# Nanobody design against a Bradyrhizobium PqqD family protein

Target, a PqqD family protein from Bradyrhizobium: MALTTTVPQLISQQFDSEVVLANYQNGVYYNLDGSAAQIWLGLKANRTVEEIARALADTTGDDPASIAQAVQAFTDSMLAEGLIAEGTADARLETWAPVLSGAFVTPEFQRFDNLRELLLMDPVHDAGEEGWPLREPHDG

Starting nanobody, numbered sequentially along the chain: EVKLVESGGGLVQPGGSLRLSCAASGSDVTLLLMGWYRQTPGKQRDLVADILYSGETRYGDSVKGRFTISRDNTKNTVYLQMNSLKPEDTAVYYCYGKDLIRNHYWGQGTQVTVSS

A model of the two together, with the target as the first chain:
């Protein structure tokens, strides 16, 4: 079963070591950091769940069996949420490796349902005097 | 880096029409919101119109019914069709965009002058 990060109405943008995903039709967006971001980027690079889990174990030095279970569980949760799908749309990147520091942390995504409101905020009349924090989402 | 490039400004007689275009270049970044603000001398920039990647639009009260915003998502390009222009529409028109991580992008502005 091949997985793809190419999902209709879903767009992504990488910011430093984080990935933000958005479904622009329902106004939901997601933040992935740490291992979650790296798993998603591995899928985008057309790596299998098994390849990603192995790379994470090699990079972190943590228990391979525990990492494999966590990667599979997170992949299942992304499938259920519609953040990835079955398919073969992603091109395989010639090189890919996870970029993590420290020990492996169980991957999770944060879900927010206020994307539309955040996008429609008036940038000219924003209250923030220091250029409104443009890089971090507010809890919705 | 995303760069917004406006075109289509100029001098037009009252009652005339003008079409502004703005293209995002220099990056694969998707702009989830694109639109137009305008600034008259001595005033703040005001929303003219904007459009979400989904196609939802908003219009300022003074241009509603006369201006139409549209976008081509495949080119990250937004258009403003301005009909029934009035002298009050004279302003510098700025293209504006916002990406998924809410970075704000502004064009250099294009002058629209509506005069007899």
């Amino acid at each position: 079963m091949a997985l793809t990060t190419t999902v209709p109405q879903l767009i992504s943008q990488q910011f430093d070591s984080e990935v933000v995903l958005a479904n622009y039709q329902n106004g939901v967006y997601y933040n992935l950091d740490g291992s979650a971001a790296q798993i998603w980027l591995g899928l985008k690079a057309n790596r299998t769940v098994e390849e990603i889990a192995r790379a994470l174990a090699d990079t972190t030095g943590d228990d391979p069996a525990s990492i494999a279970q966590a990667v599979q569980a997170f992949t299942d949760s992304m499938l259920a949420e519609g953040l990835i799908a079955e398919g073969t749309a992603d091109a395989r990147l010639e090189t890919w490796a996870p970029v993590l520091s420290g020990a492996f942390v169980t991957p999770e995504f944060q879900r927010f349902d206020n994307l539309r409101e955040l996008l429609l905020m008036d940038p000219v009349h924003d209250a923030g005097e220091e250029g409104w924090p443009l890089r971090e989402p507010h809890d919705g | 880096e995303v760069k917004l490039v406006e075109s289509g400004g100029g001098l037009v007689q009252p009652g005339g029409s003008l079409r502004l275009s703005c293209a995002a270049s220099g990056s694969d970044v998707t702009l989830l919101l694109m639109g137009w603000y305008r600034q008259t001398p001595g005033k703040q920039r005001d929303l003219v119109a904007d459009i979400l990647y989904s196609g939802e639009t908003r219009y300022g009260d003074s241009v509603k019914g006369r201006f139409t915003i549209s976008r081509d998502n495949t080119k990250n390009t937004v258009y403003l069709q301005m009909n029934s222009l009035k002298p009050e529409d004279t302003a510098v028109y700025y293209c504006y965009g916002k990406d998924l991580i809410r970075n704000h992008y502004w064009g250099q502005g294009t002058q629209v002058t509506v005069s007899s």

All structures here are computed, and every binding outcome is a prediction drawn from them, not a measurement.

Variant 1. The binder replacements are Ser54Asn in CDR2 and Arg102Leu and Asn103Val in CDR3. In the starting design, which is the first baseline, Ser54 grazes target Tyr24 and Gln25, Arg102 lies against target Leu118, and Asn103 has no lasting partner. What the three do to predicted binding is weaken it. Leu102 reaches target Leu118, Leu119 and Pro133, and Val103 meets target Arg135, but Asn54 holds nothing. Binder Leu100 loses its backbone hydrogen bond to target Gln13, which may outweigh the added packing.

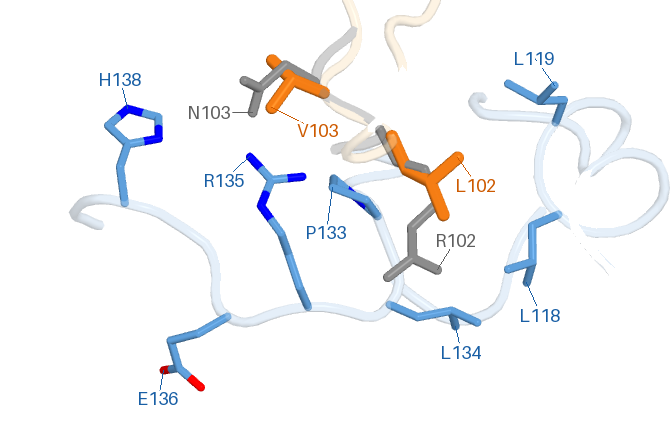
Arg102Leu and Asn103Val near target Leu118, Leu119, Pro133 and Arg135, with old side chains gray, new ones orange and target residues blue. Throughout, dashed lines are the polar contacts of just the one model drawn; some don't hold up in repeat predictions, and the text doesn't count them.

Variant 2. Ser54Thr is paired with Lys98Arg in CDR3. Lys98 rests on target Leu119 and hydrogen-bonds to the backbone of target Leu118, Leu119 and Met121, at the end of a helix. This pair in the binder weakens predicted binding. Arg98 keeps those bonds and adds a salt bridge to target Asp126, while Thr54 has no stable contact. The contacts do not explain the decline.

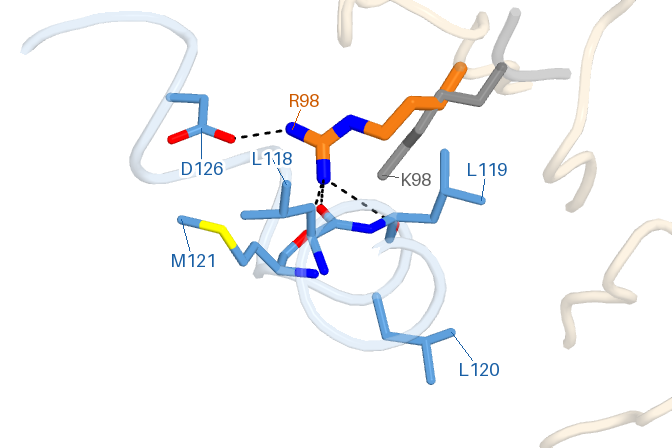
Lys98Arg with target Leu118, Leu119, Met121 and Asp126.

Variant 3. Tyr53Met replaces a CDR2 ring that lies against target Tyr24. The predicted affinity it confers trails far behind that of the baseline. Met53 touches target Ile11, Tyr24 and Leu119, but binder Thr30, Leu32 and Tyr37 lose contact with target Ile11, Leu119 and Val124, respectively. In this setting, the flexible side chain may gain its contacts at the expense of other binder residues.

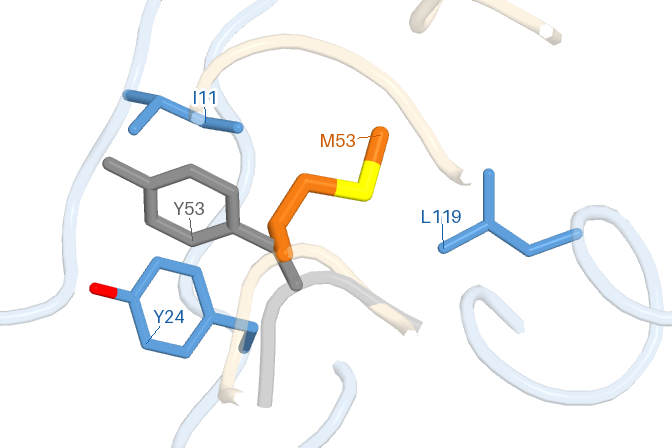
Tyr53Met with target Ile11, Tyr24 and Leu119.

Variant 4. Tyr53Met and Ser54Asn together alter the two binder residues beside target Tyr24. Introduce both and what you get is a steep decline in predicted binding. The complex cannot be modeled reliably, so there are no new contacts to interpret. Tyr53Met alone is already costly on this baseline, leaving the role of Asn54 unclear.

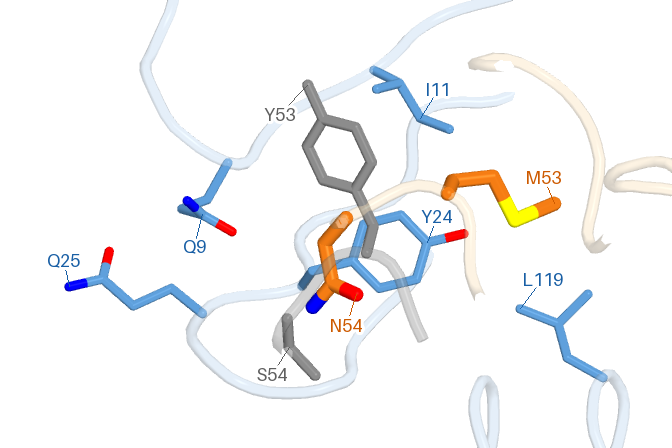
Tyr53Met and Ser54Asn near target Ile11, Tyr24 and Gln25.

Variant 5. Leu32Pro changes a CDR1 residue touching target Ile11 and Leu119, and Tyr96Leu changes a CDR3 residue resting on target Pro123. Computationally, the pair is predicted to strengthen binding, and it joins the baseline. Both smaller side chains keep the same partners. Binder Leu33 gains contact with target Leu119 and binder Asp46 hydrogen-bonds to target His125, although Lys98 gives up its bond to target Leu118. Proline may stiffen CDR1 in a useful shape, but either replacement could be responsible.

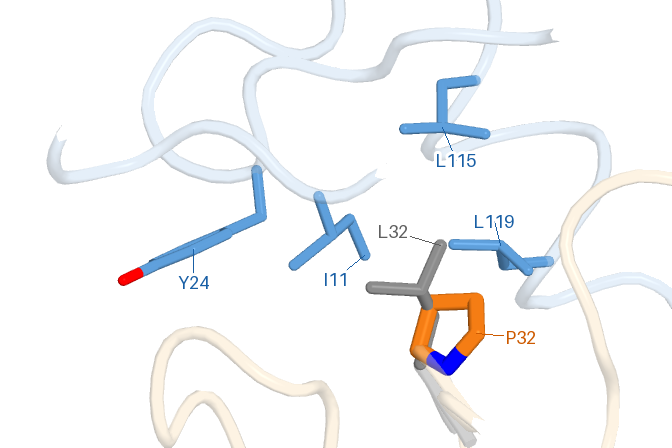
Leu32Pro with target Ile11, Tyr24, Leu115 and Leu119.

Variant 6. Leu33His replaces a CDR1 residue nestled against target Leu119 and Leu120. Predicted binding verdict: much worsened. His33 hydrogen-bonds to the backbone of target Leu119 and still touches Leu120, but the binder shifts and loses contacts along target Pro123, Val124 and His125. A polar ring probably fits this pair of leucines less well than an aliphatic chain does.

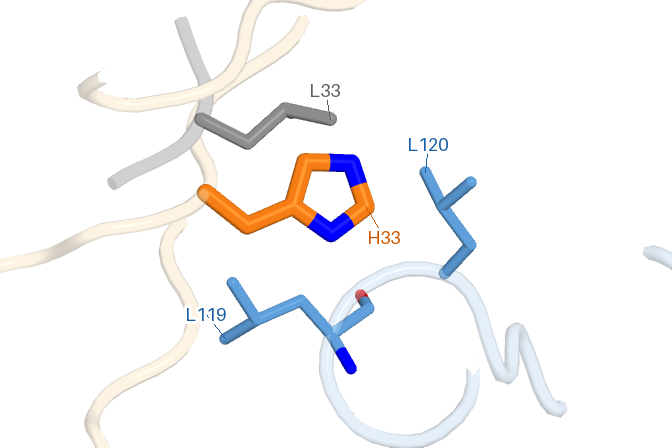
Leu33His with target Leu119 and Leu120.

Variant 7. Arg102Leu, Asn103Val and His104Glu change a stretch of CDR3. In this baseline Arg102 touches target Trp132, Asn103 is unpartnered and His104 lies on target Pro123. What the trio does to predicted binding is strengthen it, and all three are carried forward. The binder repositions, with Leu102 against target Leu118 and Leu119 and Val103 still free. Glu104 touches target Pro123 and Val124 and hydrogen-bonds to the Val124 backbone. That bond and the leucine packing are plausible causes, though the first two replacements also appear in the less favorable variant 1.

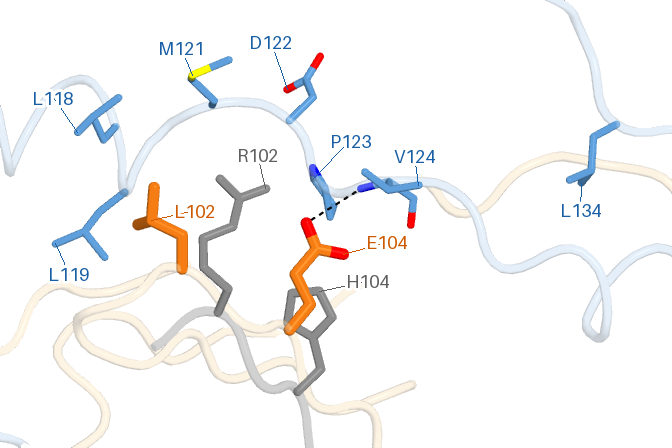
His104Glu and Arg102Leu with target Leu118, Leu119, Pro123 and Val124.

Variant 8. Asp99Asn removes the charge from a CDR3 residue that touches and hydrogen-bonds to Gln13 on a target strand. This replacement in the binder weakens predicted binding. Asn99 only brushes target Gln13 and Leu119, and the hydrogen bonds from the Leu100 backbone to target Gln13 and from Glu104 to target Val124 also go. The carboxylate, a stronger acceptor than an amide, seems to help hold CDR3 in place.

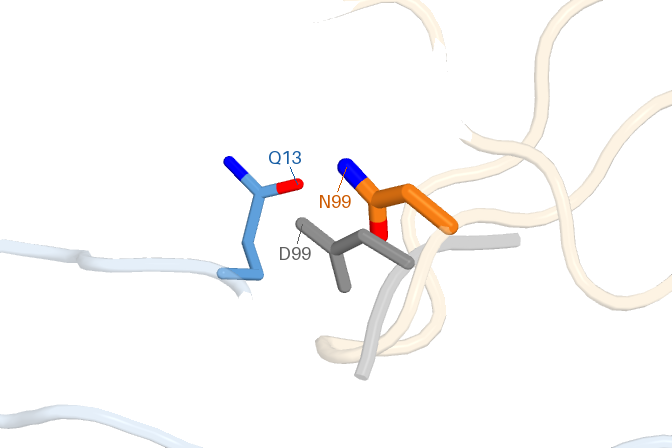
Asp99Asn with target Gln13.

Variant 9. Pro32Leu restores the original residue beside target Leu119, while Glu104Arg reverses the charge of the residue bonded to the target Val124 backbone. The affinity expected from this pair falls far below that of the baseline. No dependable binding arrangement emerges. Arginine cannot accept a hydrogen bond as glutamate does, and leucine frees the CDR1 backbone, so either could contribute.

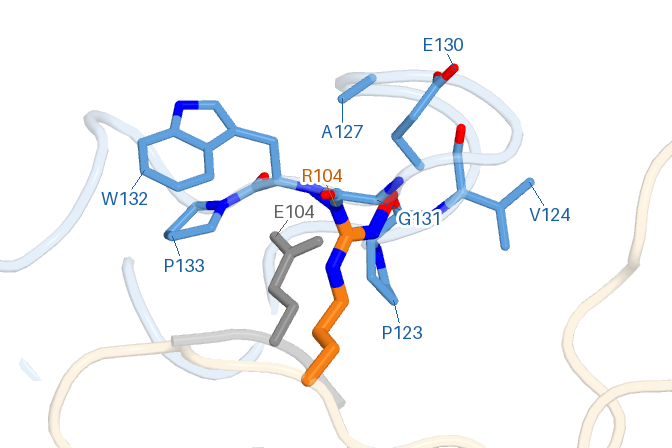
Glu104Arg near target Pro123, Val124 and Glu130.

Variant 10. Asp99Leu puts a nonpolar side chain in place of the binder's hydrogen-bonding partner for target Gln13. Introduce it and what you get is a sharp drop in predicted binding. The model finds no convincing placement for the binder. Leucine's side chain cannot hydrogen-bond, which supports the inference that this position needs a good acceptor.

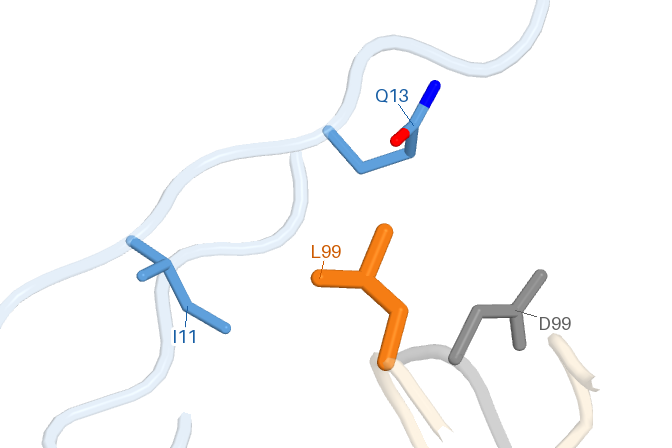
Asp99Leu near target Ile11 and Gln13.

Variant 11. The replacements are Ser54Asp, Leu102Gly and Glu104Arg. Ser54 now touches target Tyr24, Leu102 covers target Leu118 and Leu119, and Glu104 holds target Pro123 and Val124. In the calculations, the set is predicted to weaken binding greatly. The binder moves, leaving Asp54 unpartnered, Gly102 just short of firm contact with target Trp132, and Arg104 over at target Glu130 and Gly131. Binder Leu96 and Trp106 leave target Pro123. Losing hold of both the helix and the following loop is a likely cause.

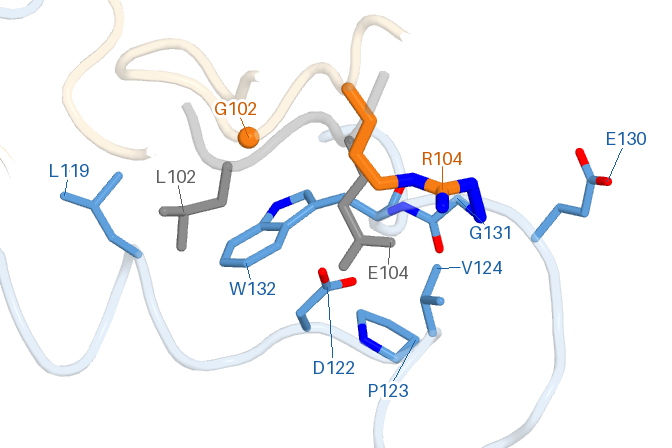
Glu104Arg and Leu102Gly near target Leu119, Pro123, Val124, Glu130 and Trp132.

Variant 12. Lys98Leu removes the amine that hydrogen-bonds to the backbone of target Leu119 and Met121. Predicted binding verdict for this binder replacement: greatly worsened. Leu98 still touches target Leu119, but both bonds vanish, the binder shifts and Glu104 loses its bond to target Val124. Carbonyls exposed at the end of a helix suit a positively charged donor, and nonpolar contact apparently cannot substitute.

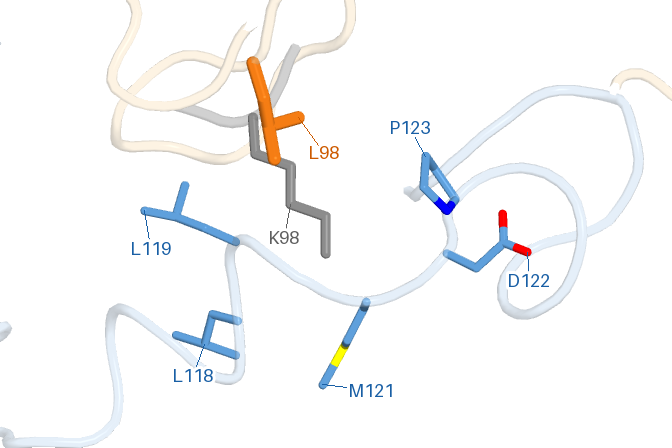
Lys98Leu with target Leu119 and Met121.

Variant 13. Thr30Gly strips the side chain from a CDR1 residue resting on target Ile11. What it does to predicted binding is weaken it markedly. Gly30 hardly reaches target Ile11, and contact between that residue and binder Pro32 does not compensate. Lost packing and a looser CDR1 backbone may both matter.

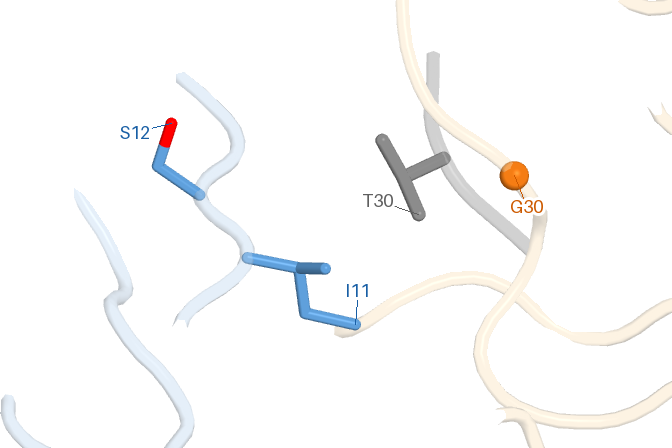
Thr30Gly with target Ile11 and Ser12.

Variant 14. Arg58Asp in CDR2 accompanies Lys98Leu and Asp99Tyr. The original residues hydrogen-bond to the target Leu120 backbone, the Leu119 and Met121 backbone, and Gln13, respectively. These replacements in the binder weaken predicted binding. All those bonds disappear as the binder shifts. Asp58 skims target Arg116, Leu98 touches target Leu119, and Tyr99 lies on target Ile11 and Ser12, bonding to the Ser12 backbone. That bond and a salt bridge from binder Asp50 to target Arg116 may explain why the loss is milder than with Lys98Leu alone.

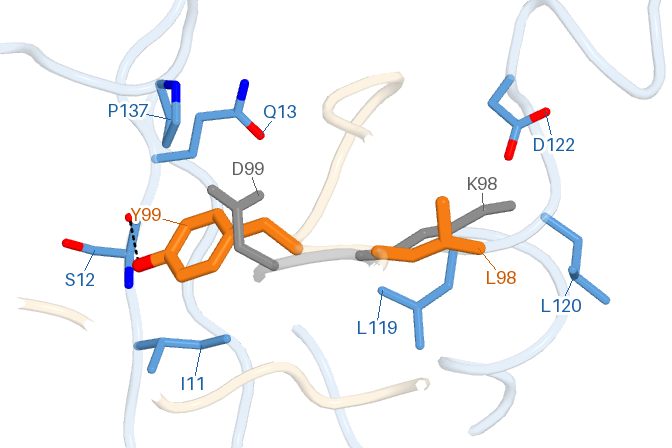
Lys98Leu and Asp99Tyr near target Ile11, Ser12, Gln13 and Leu119, with the old binder laid onto the new pose.

Variant 15. Arg58Glu, Leu96Phe and Asp99Lys change the binder's partners for target Leu120, Pro123 and Gln13, respectively. The predicted affinity they confer lags far behind that of the baseline. In a displaced complex, Glu58 scarcely meets target Leu120, Phe96 has no lasting contact and Lys99 lies on target Ile11. Both charge reversals remove hydrogen bonds, which probably contributes, though their effects cannot be separated from that of the bulkier Phe96.

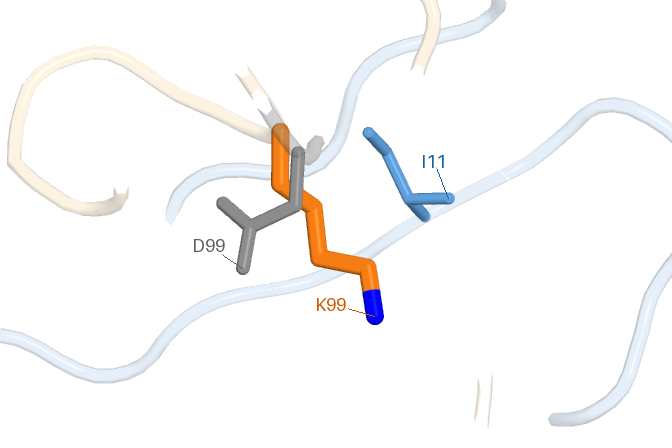
Asp99Lys near target Ile11, with the old binder laid onto the new pose.

Variant 16. Pro32Asn replaces the CDR1 proline lying against target Leu119. Introduce it and what you get is a large decline in predicted binding. Asn32 keeps that contact, while binder Leu52 loses target Leu120. So small a change in contacts explains little, but proline's rigidity and nonpolar ring may both be important here.

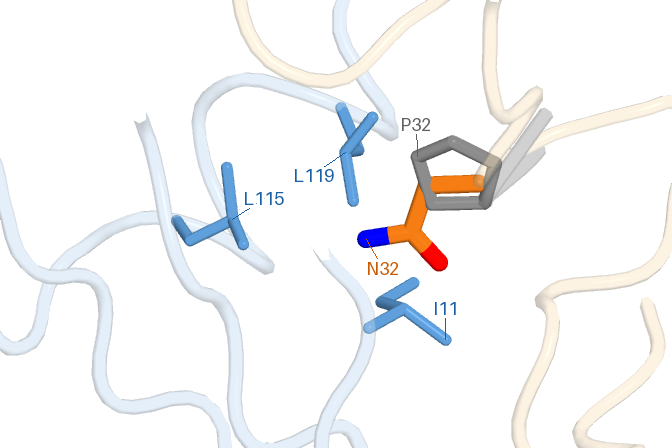
Pro32Asn with target Ile11, Leu115 and Leu119.

Variant 17. Tyr53Met is tried on the current baseline, where Tyr53 touches both target Ile11 and Tyr24. This time the replacement is predicted to strengthen binding, and it is kept. Met53 retains both partners, binder Pro32 gains target Ile11, and Ser54 moves from target Tyr24 to Gln25. Unlike in variant 3, Thr30 stays on target Ile11. Methionine may fit better beside Pro32 than beside Leu32, although the baselines also differ in CDR3.

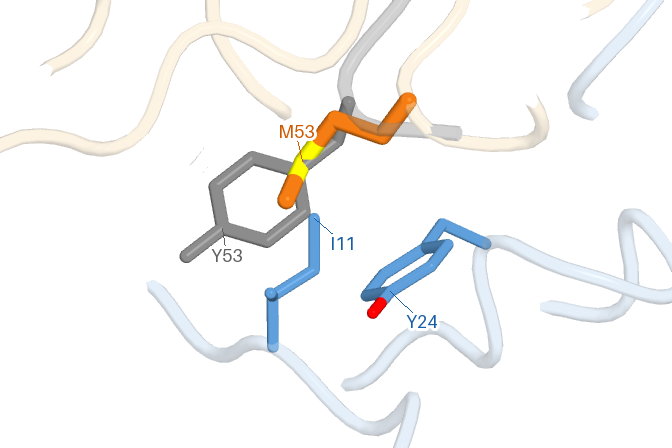
Tyr53Met with target Ile11 and Tyr24.

The best design carries Leu32Pro, Tyr53Met, Tyr96Leu, Arg102Leu, Asn103Val and His104Glu. It is predicted to bind far better than the starting nanobody, with a confidently modeled interface.

Final sequence: EVKLVESGGGLVQPGGSLRLSCAASGSDVTLPLMGWYRQTPGKQRDLVADILMSGETRYGDSVKGRFTISRDNTKNTVYLQMNSLKPEDTAVYYCLGKDLILVEYWGQGTQVTVSS

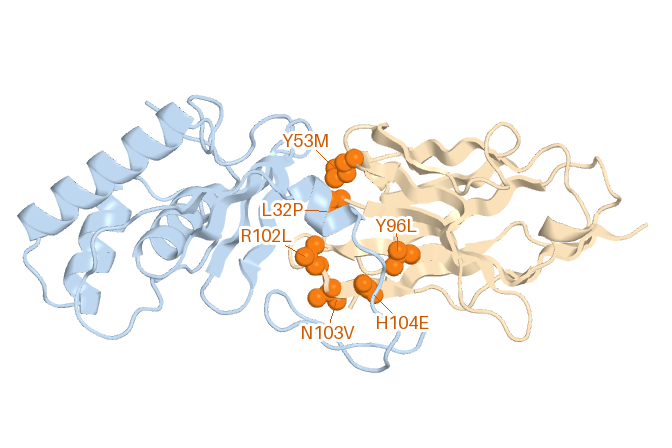
The whole final complex, with the target pale blue, the binder pale orange and side chains that differ from the start as orange spheres.

The predictions favor a binder that covers this target's nonpolar patches while keeping a few precise hydrogen bonds. On the target helix, Leu118, Leu119 and Leu120 suit nonpolar partners such as binder Pro32, Leu33, Leu52 and Leu102. The backbone at the helix end takes positively charged donors, binder Lys98 and Arg58, while target Arg116 pairs with binder Glu56. On the target strands, Gln13 favors the carboxylate of Asp99 and a backbone bond from Leu100, whose side chain spreads over Ile11, Val20 and Ala22. Target Ile11 is also covered by binder Thr30, Pro32 and Met53, the last favored only on the later baseline. In the target loop, Pro123 lies against binder Tyr37 and Trp106, and the Val124 backbone suits an acceptor such as Glu104.

The predictions argue against glycine at binder position 30, asparagine at 32, histidine at 33, leucine at 98, and giving up the aspartate at 99. Replacements of Ser54 or Arg58, and arginine at 104, also fare poorly, though only ever tested in combinations. Extra contacts alone do not ensure better predicted binding, and a replacement is worth testing again once its surroundings have changed.